The surface this nanobody covers is largely hydrophobic: two loops and the helices beside them, with a pair of charged residues at one end. It belongs to a DUF1871 domain-containing protein from Planomicrobium.

Here is the target: MVNEEMNKQAGIIMEEWDPLALGGGMYSNPIIDVIEQLQLLDDPSGLAKQIQSIYQISFGIWIPLEKCVAVSYKLLALKFEAKNII

And here is the starting nanobody: EVQLVESGGGLVQPGGSLRLSCAASGVTTPILLAGWFRQAPGKGREFVATHSVQYGISRTNYADSVKGRFTISRDNAGNSVYLQMNSLRAEDTAVYYCLFVAPRPDDDDEYEAYWGQGTQVTVSS

We number sequentially along each chain, without an antibody scheme. Every structure and outcome here is computed, and none has been confirmed by experiment.

At the start, the binder's CDR1 and CDR2 meet the target between Ile57 and Trp62. CDR3 reaches target Leu20, Leu22 and Lys67, while framework residues cover target Met26. Each round alters the best design so far, our baseline.

We begin in CDR3, changing Leu99 to Arg and Glu110 to Asp. With these included, the binder is predicted to fall far short of the baseline. Leu99 lay against target Leu22, and Glu110 formed a salt bridge with target Lys67. The variant has no reliable placement, so we cannot tell whether the added charge or the shorter acid is responsible.

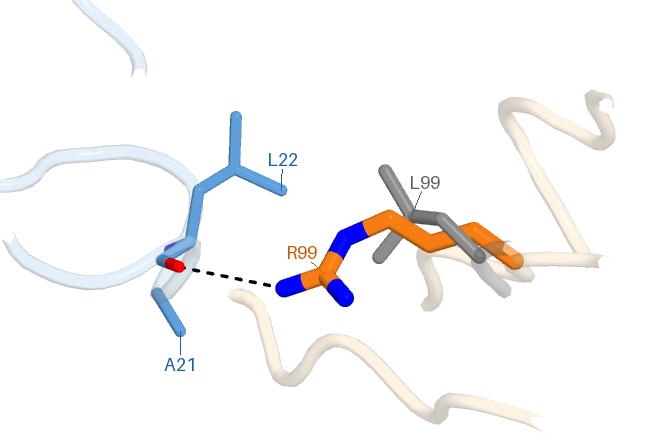
Leu99 to Arg near target Ala21 and Leu22, with the old side chain gray, the new one orange and target residues blue. Here and below, any dashes link polar atoms that lie close in one sampled model; the text counts only contacts that most of the models share.

Next, Ser52 to Asn in CDR2 and Asp109 to Asn in CDR3 produce a large predicted loss in binding. Ser52 hydrogen-bonded to the backbone of target Gly60, where a larger residue may not fit. Neutralizing Asp109 might have eased repulsion from target Glu66, but no dependable complex emerges to show that.

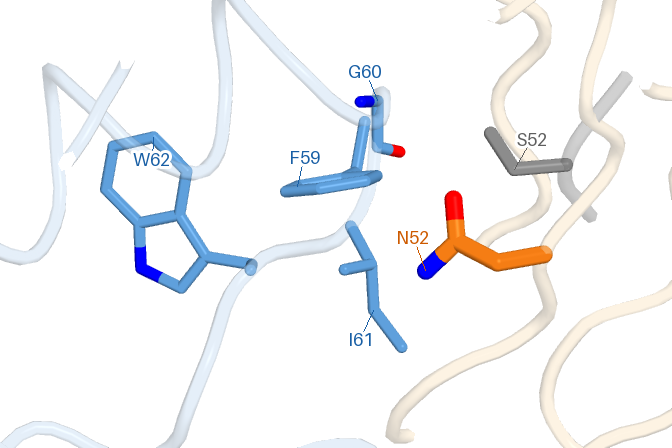
Ser52 to Asn beside target Gly60 and Ile61.

The binder bearing Tyr111 to Lys and Ala113 to Asn, both in CDR3, is predicted to badly underperform the baseline. The original residues rested on target Leu20 and Leu22, respectively. Polar replacements probably suit those leucines poorly, though the new arrangement is uncertain.

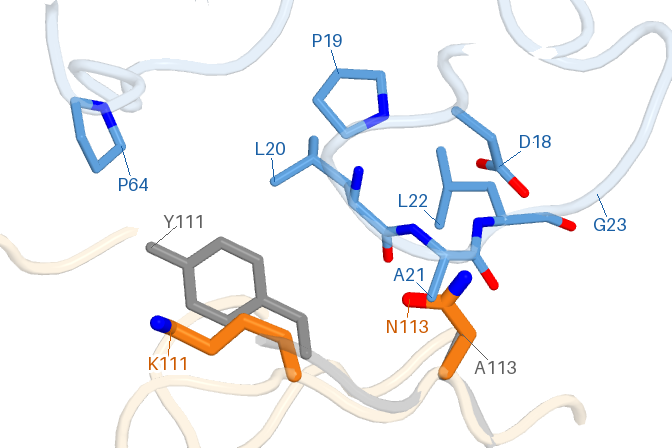
Tyr111 to Lys and Ala113 to Asn near target Leu20 and Leu22, with the variant laid onto the earlier design's pose.

After Tyr55 to Pro in CDR2 and Glu112 to Ile in CDR3, the modeled hold is looser. Tyr55 grazed target Trp62, proline makes no lasting contact, and position 112 only brushes target Ala21 either way. Binder Asn61 also loses its hydrogen bond to target Ile57, so perhaps proline disturbs the surrounding loop.

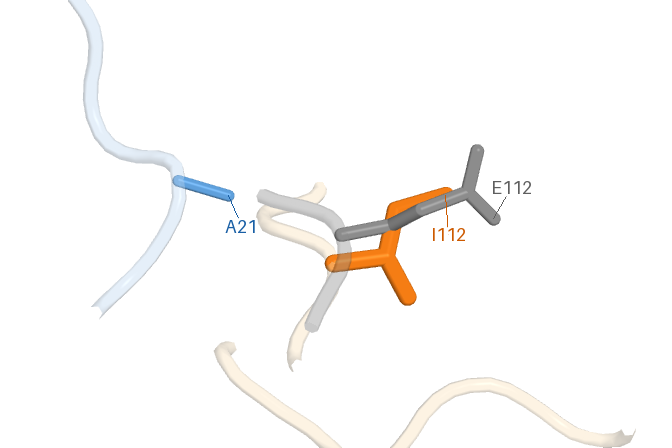
Glu112 to Ile beside target Ala21.

The effect of Gln54 to Val with Tyr55 to Phe, both in CDR2, is predicted to be much weaker binding. Gln54 lay against target Ile61 and Trp62 and hydrogen-bonded to the tryptophan's backbone. Valine's side chain cannot make that bond, a plausible cost, although the variant cannot be placed with confidence.

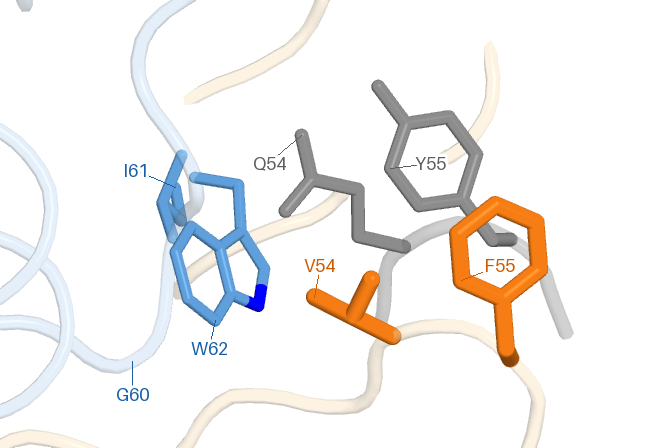
Gln54 to Val and Tyr55 to Phe near target Ile61 and Trp62.

The modeled complex suggests that Arg59 to Tyr in CDR2, together with Leu99 to Arg, loosens binding. Tyr59 keeps the contact with target Gly60 and adds Phe59 and a hydrogen bond to the Ile57 backbone. Arg99 bonds to the backbone of target Ala21 and Leu22. But binder Asn61 loses its bond to Ile57, and Ala113 leaves Leu22. New hydrogen bonds need not mean a better interface.

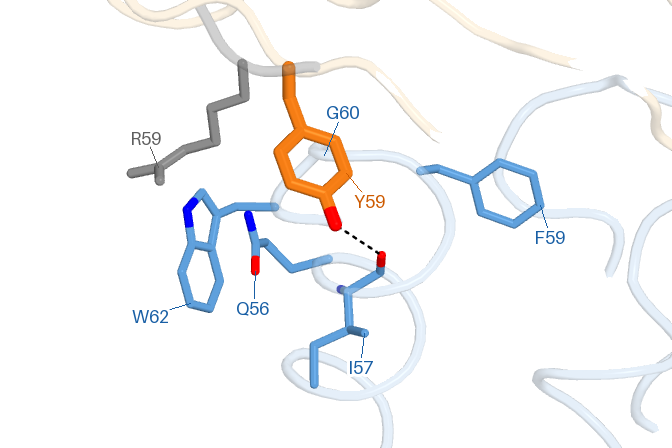
Arg59 to Tyr near target Ile57, Phe59 and Gly60.

With Ser52 to Trp and Gln54 to Trp, the binder is expected to trail the baseline by a wide margin. Both original residues hydrogen-bonded to the target's backbone, at Gly60 and Trp62. No credible complex results, possibly because two bulky rings cannot fit so close to the chain.

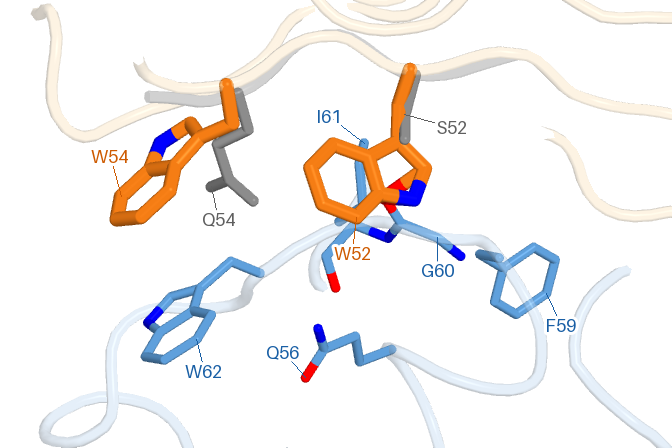
Ser52 to Trp and Gln54 to Trp along target Gly60, Ile61 and Trp62.

Introduced into the baseline, Arg59 to Gln and, in CDR3, Val101 to Ala leave predicted binding about the same. Gln59 stays on target Gly60 and adds hydrogen bonds to Gln56 and Ile57. Alanine, like valine, only skims target Leu20 and Leu22. Elsewhere, binder Leu32 loses target Ile61, so gains and losses may cancel.

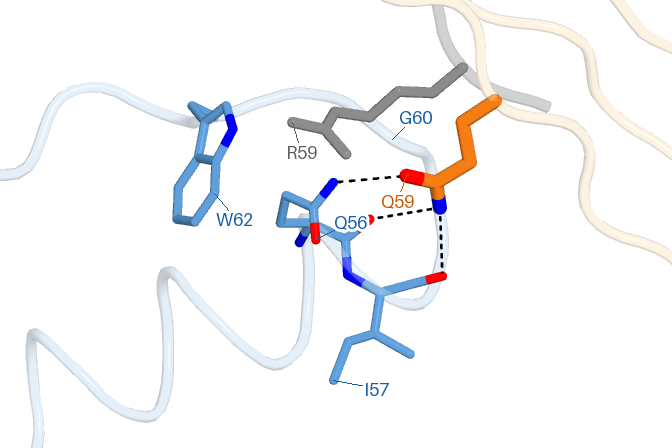
Arg59 to Gln near target Gln56, Ile57 and Gly60.

The binder carrying Gln54 to Glu and Val101 to Arg does far worse in the prediction, and its position is unresolved. Unlike glutamine, charged glutamate cannot donate a hydrogen bond to the backbone of target Trp62. Arginine brings bulk and charge toward target Leu20 and Leu22. Either could be costly.

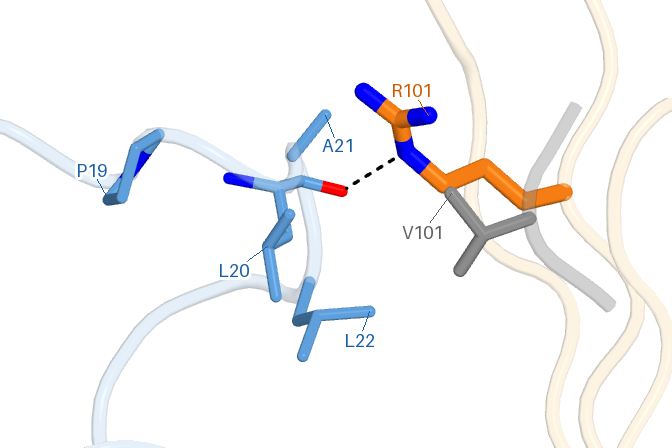
Val101 to Arg near target Leu20 and Leu22.

After Glu110 to Tyr and Tyr111 to Arg, the binder is predicted to hold on far more loosely. We give up the acid that paired with target Lys67 and put a charge where a ring met target Leu20. Both look unfavorable, but without a trustworthy structure that remains an inference.

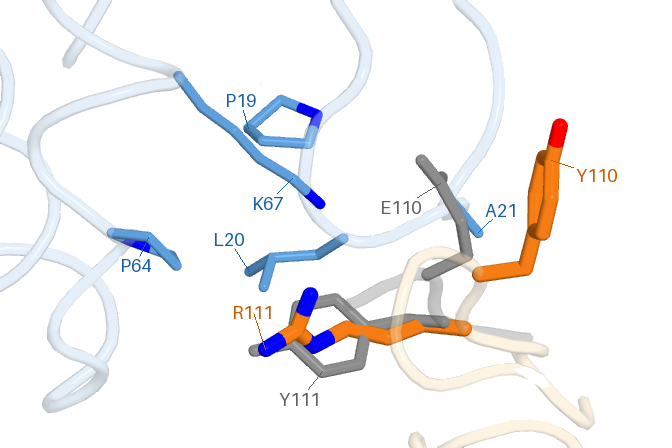
Glu110 to Tyr and Tyr111 to Arg near target Lys67 and Leu20.

The effect of Thr50 to Ile in CDR2, with Tyr111 to Phe, is expected to be stronger binding. Threonine hardly reached target Ser58 and Phe59, whereas isoleucine settles against the Phe59 ring. Phe111 keeps target Leu20 and adds Ile61, bridging the two loops. Both changes put nonpolar surface against nonpolar surface, which may explain their joint gain. We carry both into a new baseline.

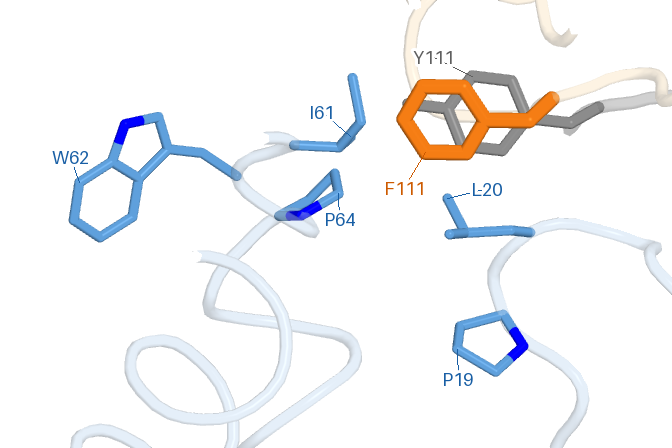
Tyr111 to Phe near target Leu20, Ile61 and Pro64.

Modeling suggests that Ile50 to Leu with Gln54 to Val greatly loosens binding, and it offers no convincing placement. Leucine reshapes the contact with target Phe59, and valine again removes the side-chain bond to target Trp62. Val54 has now appeared in two large losses, which makes it a suspect, though never on its own.

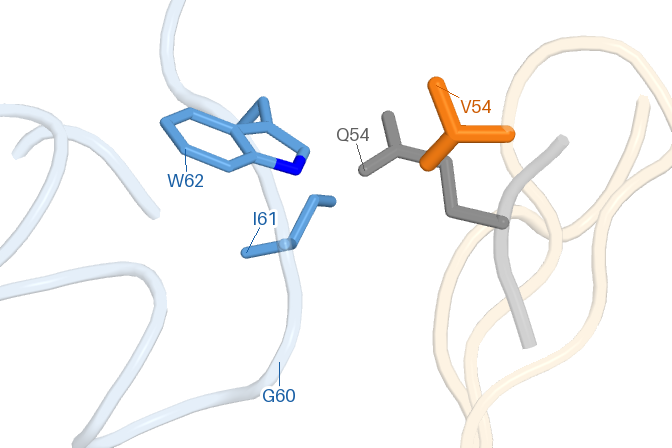
Gln54 to Val near target Ile61 and Trp62.

With Ser52 to Ala and Asp109 to Glu, the binder is predicted to outbind the baseline. Alanine stays against target Gly60 but gives up serine's hydrogen bond. Glutamate keeps aspartate's contact with target Pro64 and backbone bond to Lys67, and sits close to the like-charged Glu66. Binder Arg59 gains a bond to the backbone of target Gln56. These contacts do not clearly explain the improvement. Both changes join the baseline.

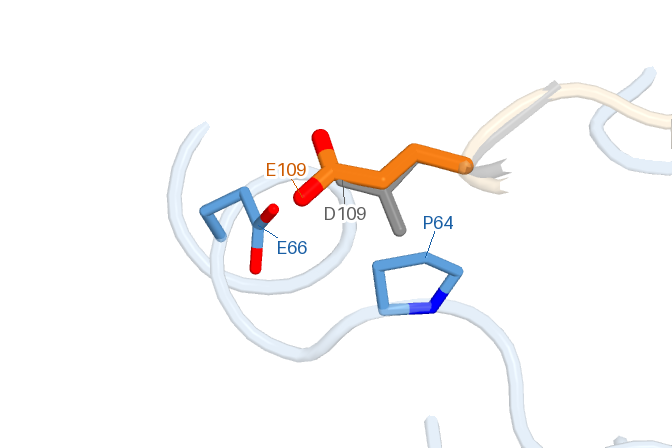
Asp109 to Glu near target Pro64 and Glu66.

Introducing Leu33 to Val in CDR1 and Tyr55 to Thr produces a predicted loss in binding. Leucine spanned target Phe59 and Ile61, while valine reaches only Ile61. Threonine loses the contact that Tyr55 now makes with target Trp62, and binder Arg59 loses its bond to Gln56. The shorter side chains seem to leave hydrophobic surface uncovered.

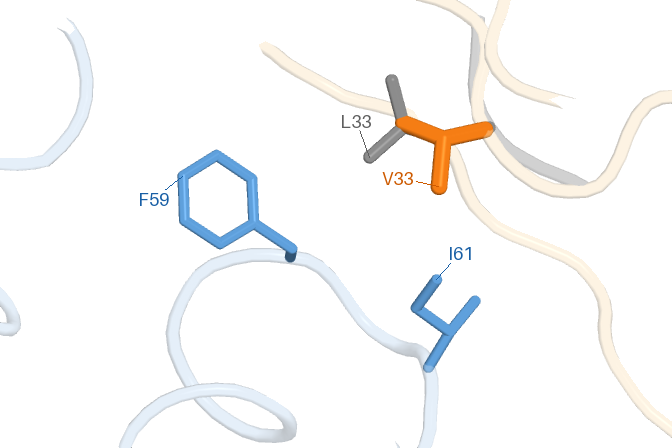
Leu33 to Val near target Phe59 and Ile61.

The binder bearing Tyr55 to Phe and Phe111 to Pro is predicted to perform far below the baseline. Phe55 does not hold target Trp62. Phe111 touched target Leu20, Ile61 and Pro64, but proline retains only Leu20. Binder Leu32 and Leu33 also come away from Ile61, suggesting that the disruption spreads to CDR1.

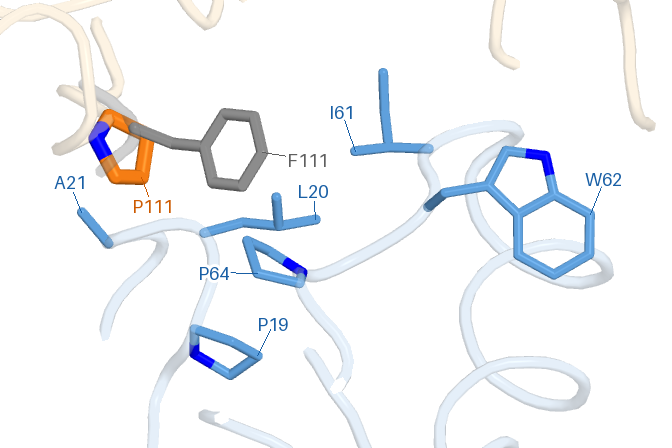
Phe111 to Pro near target Leu20, Ile61 and Pro64.

After Val101 to Trp and Phe111 to Met, the computed hold is much looser, with no well-defined complex. In this baseline, both original residues touch target Ile61. Tryptophan may crowd that spot, and flexible methionine may be a poor substitute for a flat ring.

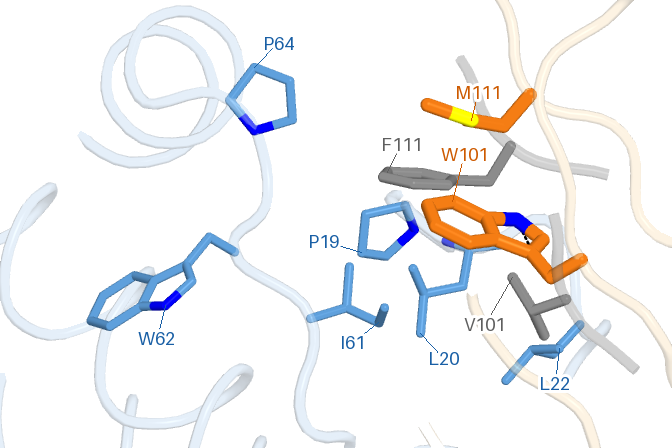
Val101 to Trp and Phe111 to Met around target Leu20 and Ile61.

Leu33 to Phe with Phe111 to Ile is predicted to give much weaker binding. These positions flanked target Ile61, and the variant's placement is unclear. Both replacements are hydrophobic, so we can infer that shape matters here too.

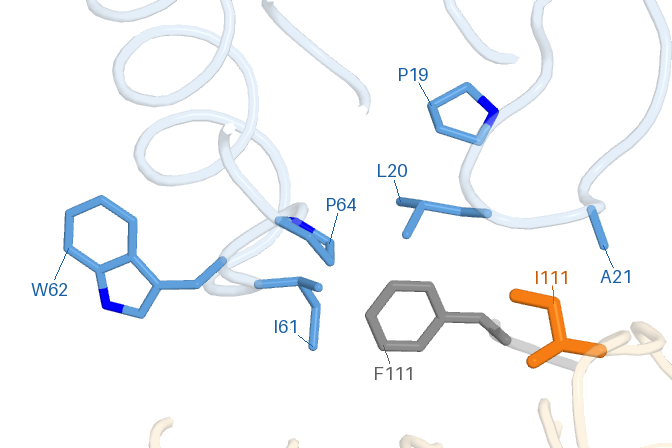
Phe111 to Ile near target Leu20, Ile61 and Pro64.

The modeled complex suggests that Leu32 to Arg in CDR1, with Phe111 to Tyr, sharply loosens binding. Arginine still touches target Ile61, but brings a charge to it. Tyrosine keeps target Leu20 and Ile61 and loses Pro64, while binder Arg59 loses its bond to Gln56. Such modest shifts do not fully account for the drop.

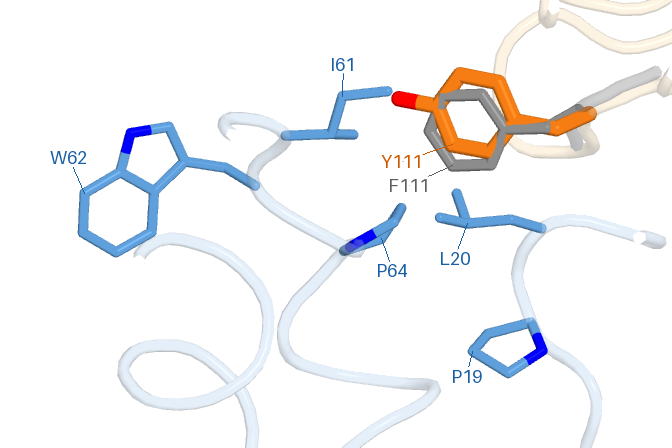
Phe111 to Tyr near target Leu20, Ile61 and Pro64.

With Val101 to Phe and Glu110 to Tyr, the binder is expected to fall far behind the baseline. A ring replaces the compact valine against target Ile61, and the salt bridge to target Lys67 is no longer possible. The geometry is too uncertain to separate crowding from lost charge pairing.

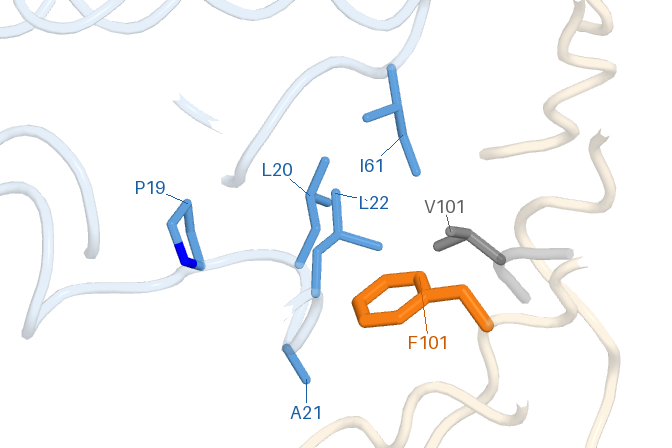
Val101 to Phe near target Leu20, Leu22 and Ile61.

The best design therefore carries Thr50 to Ile, Ser52 to Ala, Asp109 to Glu and Tyr111 to Phe. It is predicted to bind far better than the start, with moderate confidence in the interface.

Here is its sequence: EVQLVESGGGLVQPGGSLRLSCAASGVTTPILLAGWFRQAPGKGREFVAIHAVQYGISRTNYADSVKGRFTISRDNAGNSVYLQMNSLRAEDTAVYYCLFVAPRPDDDEEFEAYWGQGTQVTVSS

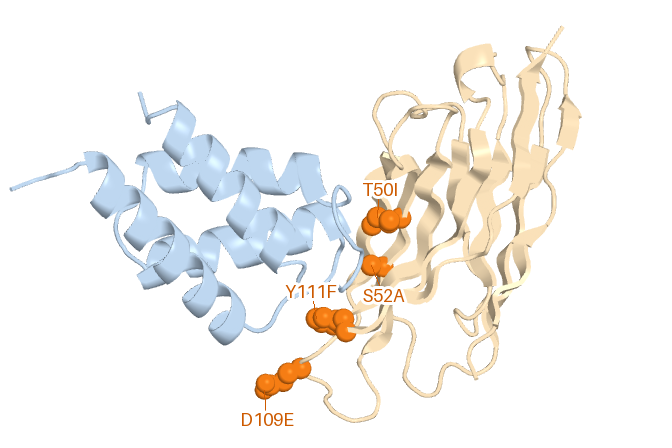
The final complex, with the target pale blue, the binder pale orange and the side chains that differ from the start as orange spheres.

So what does this target want? The predictions favor a fitted hydrophobic cover over its Leu20, Phe59 and Ile61, supplied by the binder's Leu32, Leu33, Ile50, Val101 and Phe111. Binder Leu99 and Ala113 cover target Leu22, and framework Phe37, Arg45 and Trp115 cover Met26.

Around that core, they favor a small residue at binder position 52 against target Gly60, Gln54 bonding to the backbone of target Trp62, and Tyr55 against that same residue. Glu110 pairs with target Lys67, and Glu109 is accommodated despite nearby Glu66. Position 59 appears to accept arginine or glutamine.

The predictions argue against bulk at binder positions 52 and 101, new charges on the hydrophobic patch, and replacing Gln54, Glu110 or Phe111. Because every change came with a partner, these preferences are inferred from pairs, and no single change has been shown to carry an effect alone.